Reading mutations in a minibinder for thioredoxin

The target is a thioredoxin from an unclassified member of the Legionellales. Thioredoxins are small proteins that reduce disulfide bonds using a pair of cysteines.

Target sequence: MSKNMTAVNDSNFATEVLQAEVPVLVDFWAEWCGPCKALTPILEDVAALYPNVKFVKLNIDESTSTPAKHGIRAIPTLILFKDGEAKISKTGALTKSQLTSLLDENI

The binder is a helical miniprotein of 75 residues.

Starting sequence: QRRISLREFLRLVRRHFSSYADDKKRRILNRKVELAERYGKDDENVELEIRGFLDLLRKYFSEDVIEEFERRYLQ

Here is the predicted structure of the unmutated complex.
């Protein structure tokens, strides 16, 4: 069963991502980004496989400071945070297998 | 069959849609184009990017304006 992704923004990023007690995978996206929208169902499927990982999305149209602080240069970009620190960053669409490998190697 | 780059697409979007926009819509248009210029990828998925951007524009512009752009630049 797919798991819905929680939206975060500049105002709650620290609380929801940096201060989280579990690893957090952040999807930087925008409504105009076709590849971002194609990635969403993959992320929802994978989220169901990793109940101890928090999956969130940040809309770069609505939040400008967090993408700049984390050096986002293109979307989609996924960043895995653990203990308040960025562990790994991947730009571009990923397959389900690439995403599960990324998580398995970094949680 | 004609392949258009994301950069050229966004340039044409700015030119075409500005004439149909009031000041508020023009500001929104310019913001969205700037973000796509900054964060969009011009790779093998460019047609999906273009389609996604046109779908966004349908929130702000009539279908007639969108169809004219498609006829003029994307056929």
């Amino acid at each position: 069963m797919s798991k819905n992704m929680t939206a975060v923004n500049d105002s709650n990023f620290a609380t929801e991502v940096l201060q989280a007690e579990v690893p957090v995978l952040v999807d930087f996206w925008a409504e105009w980004c076709g590849p971002c929208k194609a990635l969403t169902p993959i992320l929802e499927d994978v989220a169901a496989l990793y109940p101890n990982v928090k999956f969130v999305k940040l809309n770069i149209d609505e939040s400008t400071s967090t993408p700049a602080k984390h050096g986002i240069r293109a979307i989609p970009t996924l960043i895995l945070f653990k203990d308040g620190e960025a562990k790994i960053s991947k730009t571009g669409a990923l397959t389900k297998s690439q995403l599960t490998s990324l998580l398995d190697e970094n949680i | 069959q004609r392949r258009i780059s994301l950069r050229e697409f966004l340039r044409l979007v700015r030119r075409h849609f500005s004439s149909y926009a009031d000041d508020k819509k023009r500001r929104i248009l310019n913001r969205k184009v700037e973000l796509a210029e900054r964060y969009g990828k011009d790779d093998e998925n460019v047609e999906l990017e273009i389609r996604g951007f046109l779908d966004l524009l349908r929130k702000y512009f009539s279908e007639d304006v969108i169809e004219e752009f498609e006829r003029r630049y994307l056929q």

The site on the target includes the loop residues E31, W32 and C33 and the helix that follows, with G34 and P35. Neighbouring loops contribute I60 and D61, the stretch from I72 to I75, and G92 and A93, just after T91 on a strand. The binder faces this surface with its second and third helices and the loop between them.

Every structure and every effect on binding described here is a computed prediction, presumably a reasonable guess, and none is a measurement. Each variant adds one mutation to the running best, which at first is the starting design. Mutations always belong to the binder.

Introducing G40A into the binder raises its predicted affinity for the target. Position 40 lies in the loop after helix 2, where glycine only grazes the target's W32. Alanine packs against that tryptophan, and the binder's R31 also gains a salt bridge to the target's D61. The added methyl group probably fills a small gap beside the indole ring. G40A is carried forward.

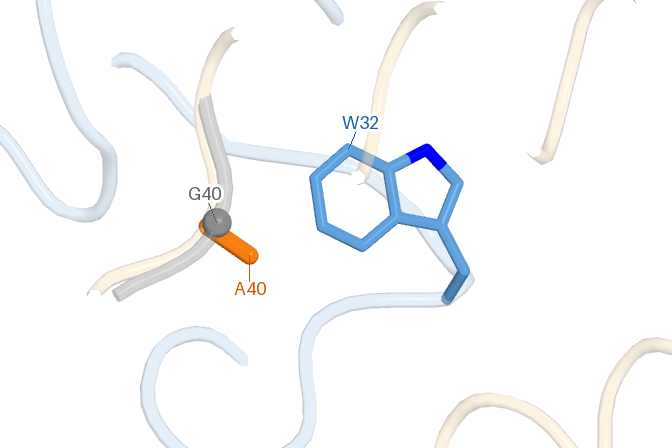
G40A beside the target's W32, with the old side chain in gray, the new one in orange and target residues in blue. Only one of the repeated predictions is pictured each time, with dashes for its possible hydrogen bonds; the text goes by what most predictions agree on, which may be fewer bonds.

Were the binder to take on Y39A, the predicted result would be a large loss of binding. In helix 2, Y39 packs against the target's W32, I60, I72, R73, A74 and I75, and its backbone hydrogen bonds to that of I75. With alanine, the complex cannot be modelled with confidence. Alanine has the same backbone groups, so the likely lesson is that the ring is needed to span this patch and hold the backbone in place.

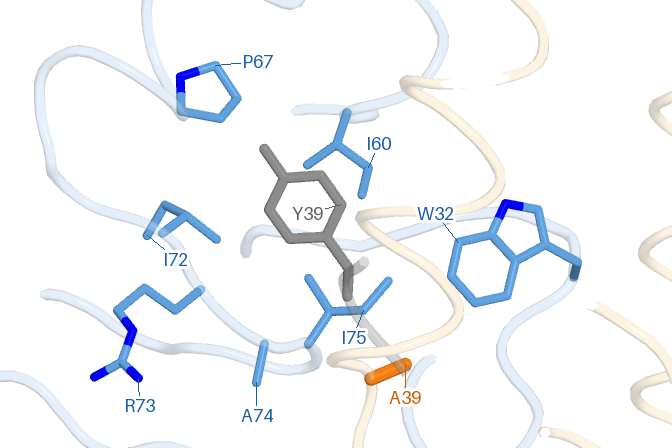
Y39A with the target's W32, I60, P67 and I72 to I75.

In terms of binding the target, K32H presumably makes the binder inferior to the running best. The lysine, in helix 2, lies against the target's D61 and forms a salt bridge with it. The histidine variant has no reliable placement on the target. Histidine is shorter and mostly uncharged at neutral pH, which would make it a poor partner for aspartate.

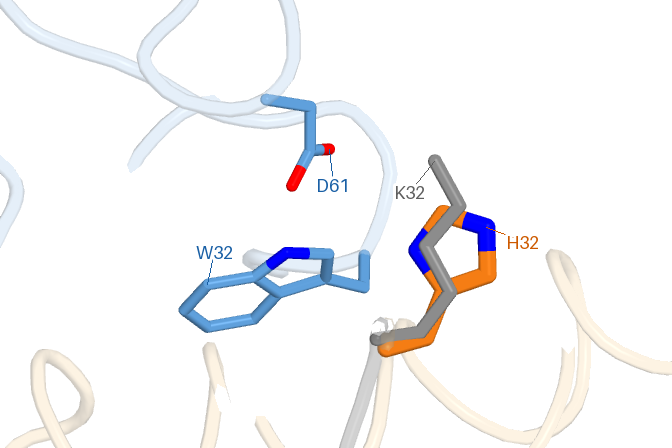
K32H with the target's W32 and D61.

One would expect the L56F variant, compared with the running best, to bind the target much more tightly. Leucine and phenylalanine at this helix 3 position both pack on the target's E31 and W32, but the broad aromatic ring plausibly covers them better. Elsewhere in the binder, K32 gains contact with W32, while R31 loses its hydrogen bond and salt bridge to the target's D61. L56F joins G40A in the running best.

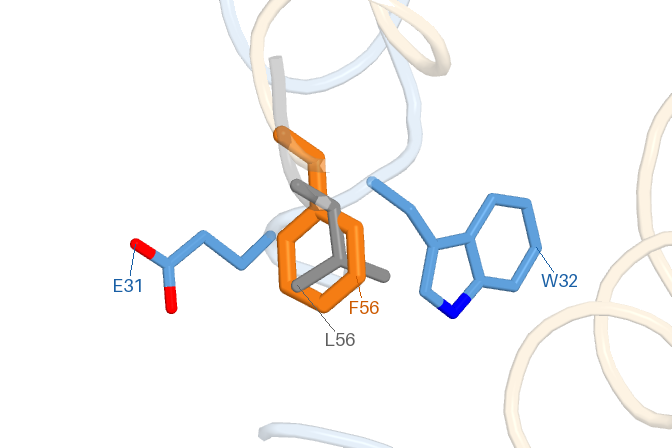
L56F with the target's E31 and W32.

In terms of predicted binding, N45Y is a large step backward from the running best. N45, in the loop before helix 3, has no lasting contact with the target. Tyrosine reaches the target's A93, and the binder's R31 recovers a hydrogen bond to the backbone of D61. These added contacts do not explain the loss.

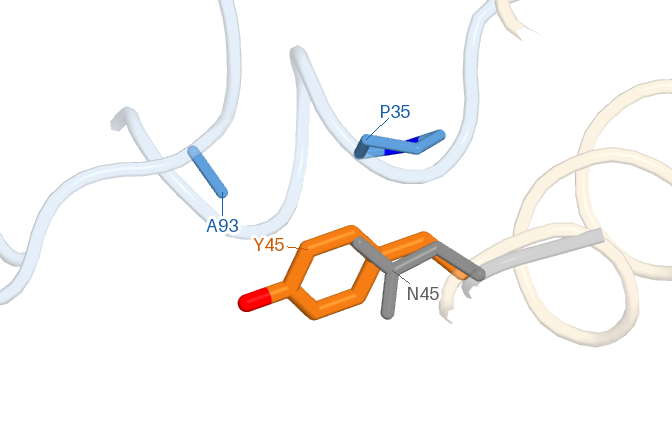
N45Y with the target's P35 and A93.

The R26A variant has a computed affinity about matched to the running best. Neither arginine nor alanine at this helix 2 position keeps in contact with the target, which probably explains why a long, charged side chain can go with so little effect. The mutation is not kept.

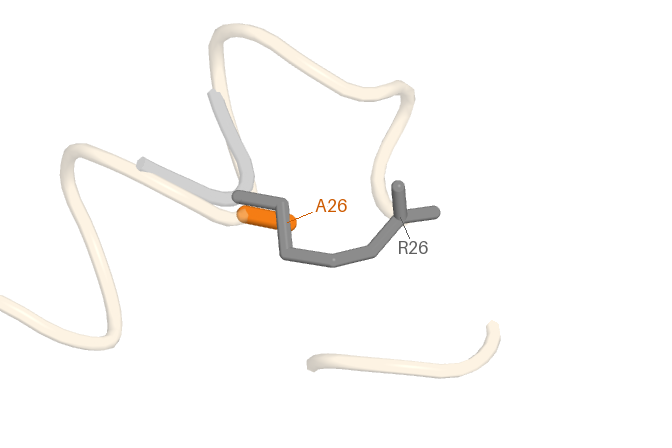
R26A, with no target residue close enough to be drawn.

Introducing L48A into the binder sharply lowers its predicted affinity. From helix 3, leucine covers the target's G34 and P35, whereas alanine reaches only P35. Since glycine has no side chain, it leaves a flat surface that the binder must reach out to cover, and alanine seems too short. A hydrogen bond regained between the binder's R31 and the backbone of the target's D61 does not compensate.

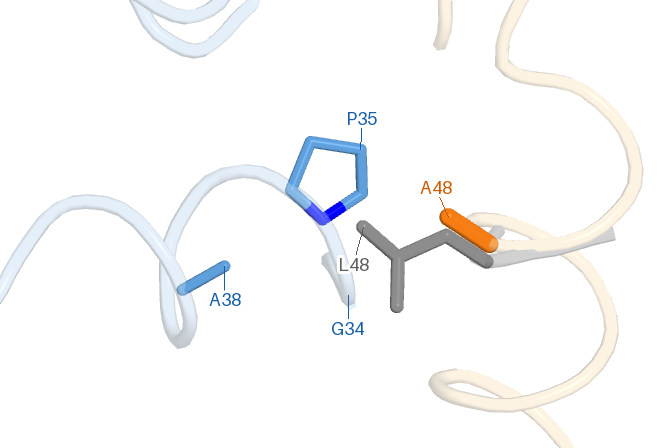
L48A with the target's G34, P35 and A38.

With E49N, the modelled result is a loss of binding. Both side chains pack from helix 3 onto the target's P35, and in the variant the binder's N45 touches that proline too. The contacts offer no clear cause. Asparagine is shorter, uncharged and less suited to a helix than glutamate, and any of these could matter.

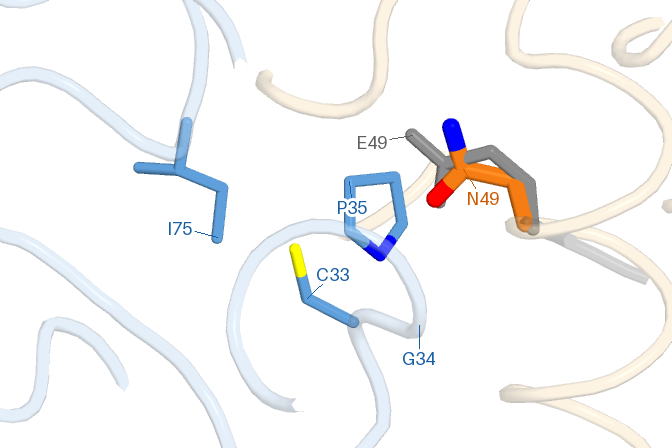
E49N with the target's C33, G34, P35 and I75.

As a binder of this target, the E34D variant is presumably on par with the running best. Neither acid at this helix 2 position has a steady contact with the target. The binder's R31 again picks up its hydrogen bond to the backbone of the target's D61, a bond that comes and goes without tracking the outcome. E34 stays.

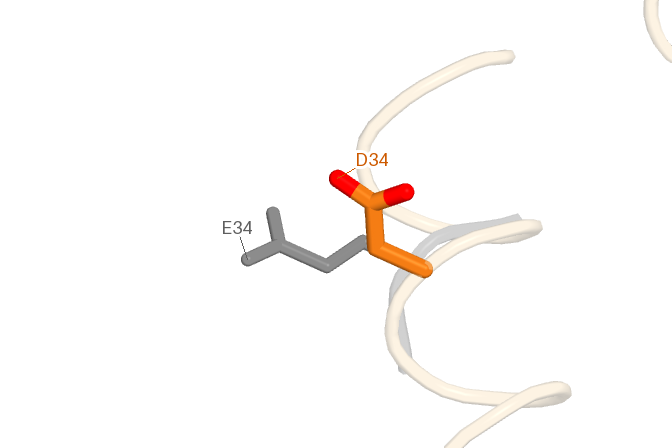
E34D, with no target residue near enough to be shown.

One would expect K32H, now made with F56 present, to bind the target more weakly than the running best. Here the lysine packs on the target's W32 and D61 and forms a salt bridge with D61. Histidine keeps only the W32 contact, and the binder's K59 stops packing on the target's E31. The same outcome in both backgrounds suggests that the length and charge of lysine matter.

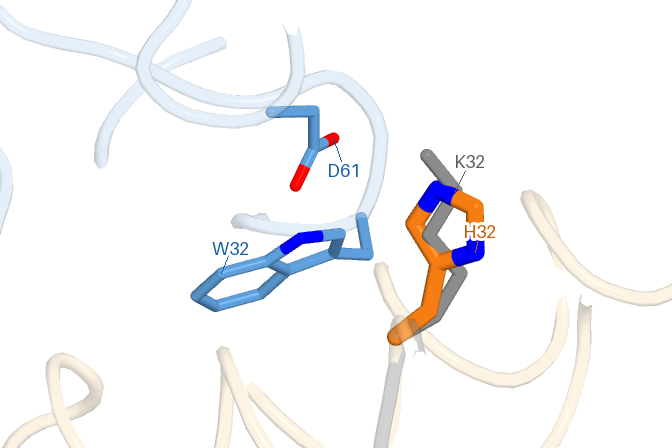
K32H in the design carrying F56, with the target's W32 and D61.

For predicted binding, A40E is a major setback relative to the running best. Alanine in this loop rests on the target's W32, and with glutamate no dependable complex emerges. Taken with G40A, this suggests a space that welcomes a methyl group but cannot accept a longer, charged side chain against the ring.

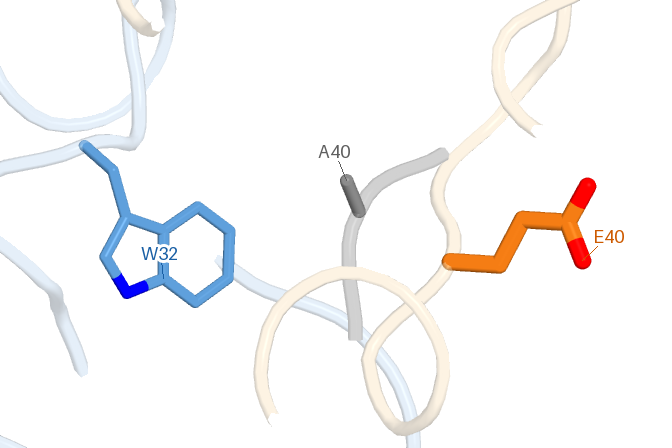
A40E beside the target's W32.

In the A36Y variant, computed affinity falls far below that of the running best. A36 in helix 2 also packs on the target's W32, and the tyrosine variant cannot be placed with confidence. An alanine in direct contact implies that the helix passes close to the target, so a bulky ring probably has nowhere to go.

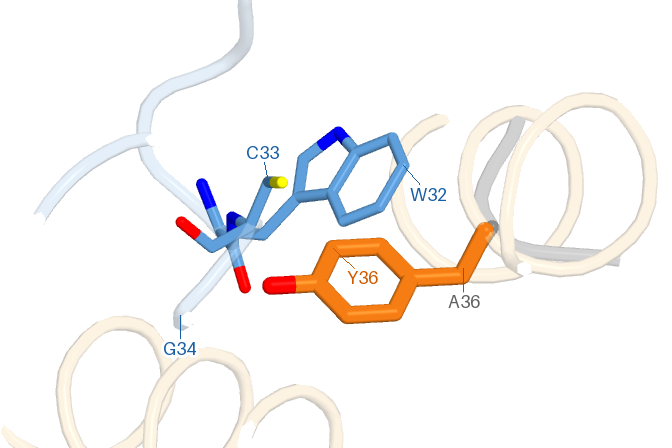
A36Y laid onto the earlier design's pose, with the target's W32, C33 and G34.

Introducing L35S into the binder increases its predicted affinity. The leucine in helix 2 packs on the target's W32, I60 and D61. Serine gives up the packing on I60 and D61, keeps that on W32, and hydrogen bonds to both W32 and D61. The binder's Y39 also regains contact with W32. A hydroxyl can both donate and accept hydrogen bonds, so it likely suits the neighbouring indole NH and carboxylate better than a hydrocarbon does. L35S is carried forward with G40A and L56F.

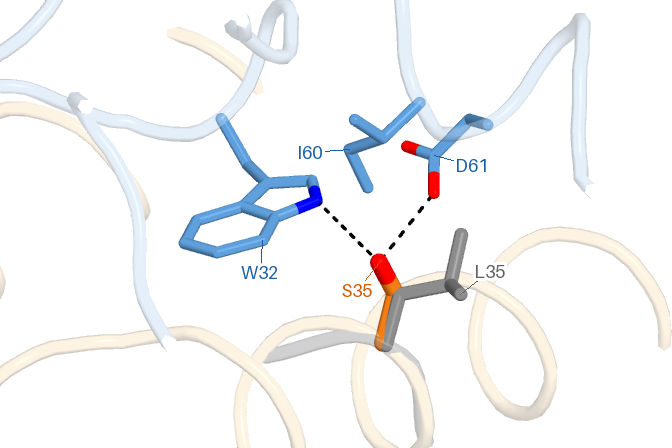
L35S with the target's W32, I60 and D61.

Were this binder to take on N45Y, the expected result would be little change in binding. The loop asparagine now brushes the target's P35 and A93, and tyrosine packs on A93 as it did before. The same mutation was heavily penalized before S35 was present, a difference the contacts leave unexplained. An outcome in one background need not transfer to another. N45 stays.

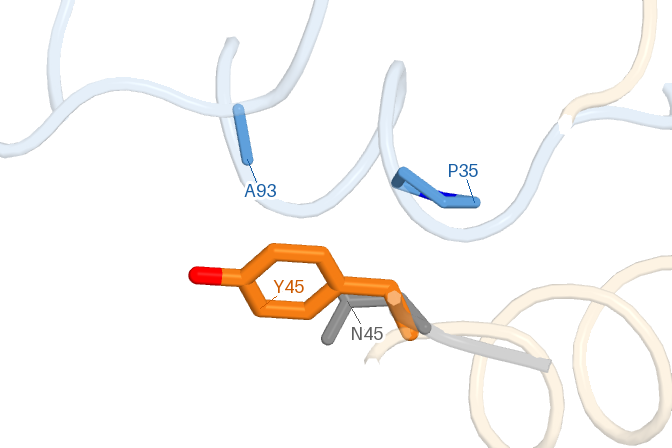
N45Y in the design carrying S35, with the target's P35 and A93.

In terms of binding the target, F53I presumably leaves the binder far inferior to the running best. F53 in helix 3 packs on the target's W32, and their backbones share a hydrogen bond. Isoleucine yields no trustworthy model of the complex. It is hydrophobic too, but it branches close to the backbone and lacks a flat ring, so shape appears to be what counts here.

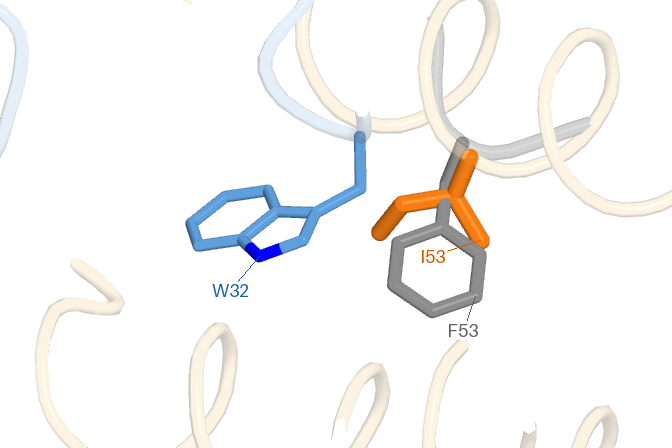
F53I laid onto the earlier design's pose, beside the target's W32.

One would expect the E49K variant to bind the target more weakly than the running best. Lysine still packs on the target's P35, so again the contacts do not account for the result. Lysine is long and favors helices, so the feature it most clearly shares with asparagine is the missing negative charge. That charge may help, at the interface or within the binder.

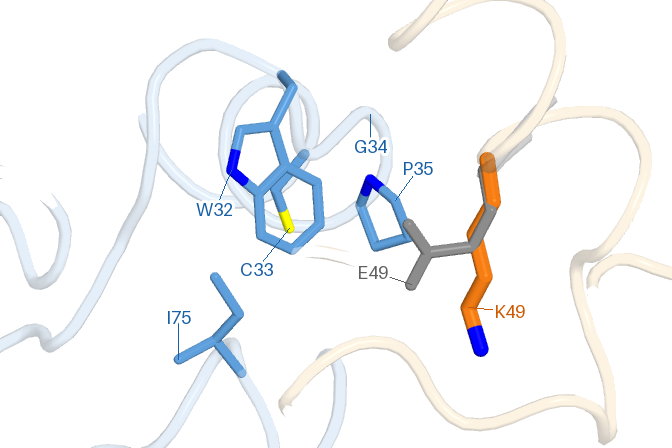
E49K with the target's W32, C33, G34, P35 and I75.

In predicted binding, N45L is neither a real gain nor a loss relative to the running best. Leucine packs on the target's P35, where asparagine only skims P35 and A93. Neither larger side chain tried at this loop position brings a benefit, which suggests it lies at the rim of the interface. The mutation is left out.

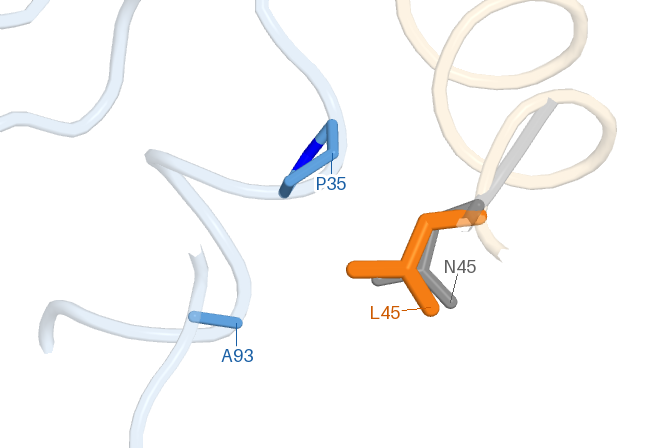
N45L with the target's P35 and A93.

The K41L variant roughly matches the running best in computed affinity. From the loop after helix 2, lysine lies along the target's A74, T91 and G92. Leucine keeps A74 and T91 and loses G92. The lysine seems to serve mainly through its hydrocarbon stem, which leucine can imitate. K41 is retained.

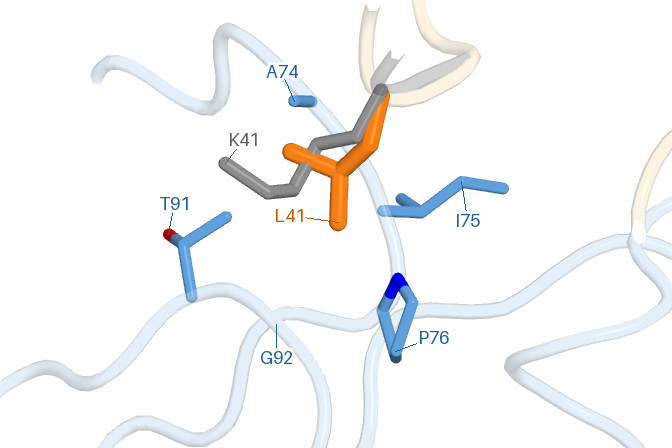
K41L with the target's A74, I75, P76, T91 and G92.

Introducing L48H into the binder lowers its predicted affinity. Like leucine, histidine packs on the target's G34 and P35, and it adds a hydrogen bond to the backbone of G34. That bond presumably does not repay the cost of burying a polar ring. Alongside L48A, the result suggests that this position needs both reach and nonpolar character, and L48 stays.

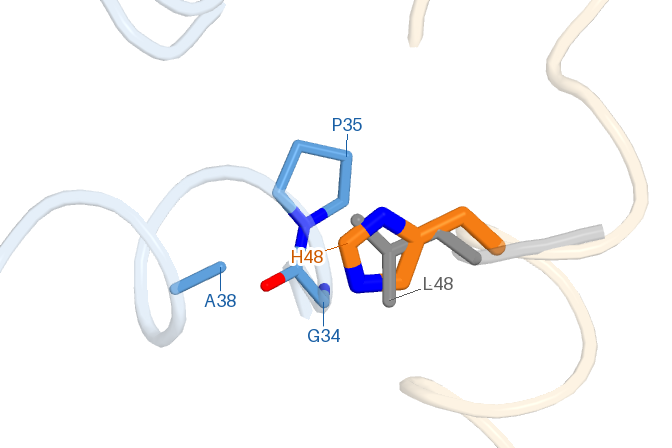
L48H with the target's G34, P35 and A38.

The best design overall carries L35S, G40A and L56F. It is predicted to bind far better than the starting design, and its interface is modelled with confidence.

Final sequence: QRRISLREFLRLVRRHFSSYADDKKRRILNRKVESAERYAKDDENVELEIRGFLDFLRKYFSEDVIEEFERRYLQ

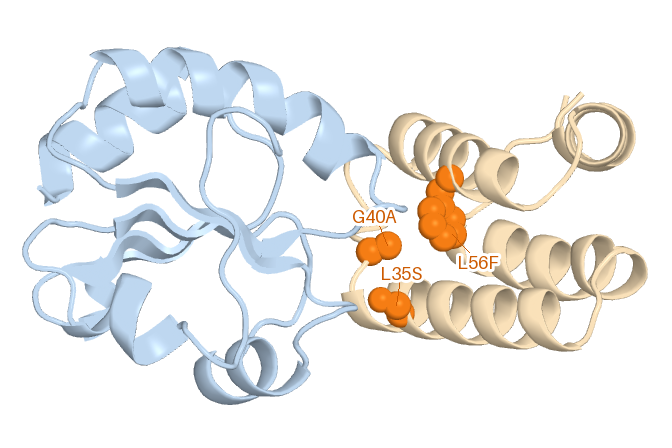
The whole final complex, with the target in pale blue, the binder in pale orange and the side chains that differ from the start as orange spheres.

Above all, the predictions favor a binder that fits closely around the target's W32. That means aromatic rings at binder positions 53 and 56, and small alanines at 36 and 40, where space appears tight. The binder's Y39 links the tryptophan to the target's I60 and I72 to I75, and backbone hydrogen bonds from Y39 to I75 and from F53 to W32 accompany this packing.

Near the target's D61, the predictions favor a small hydroxyl at binder position 35 and lysine at 32. The binder's K59 makes another salt bridge, with the target's E31, though it is never mutated. Over the target's G34 and P35, leucine is preferred at binder position 48, with glutamate at 49 beside the proline. Binder positions 26, 34 and 41 tolerate the changes tried, while 45 offers no gain and its tolerance depends on the background.

The changes to avoid, by these predictions, are bulk at 36, a long charged side chain at 40, loss of the rings at 39 and 53, a short or polar residue at 48, histidine at 32, and asparagine or lysine at 49.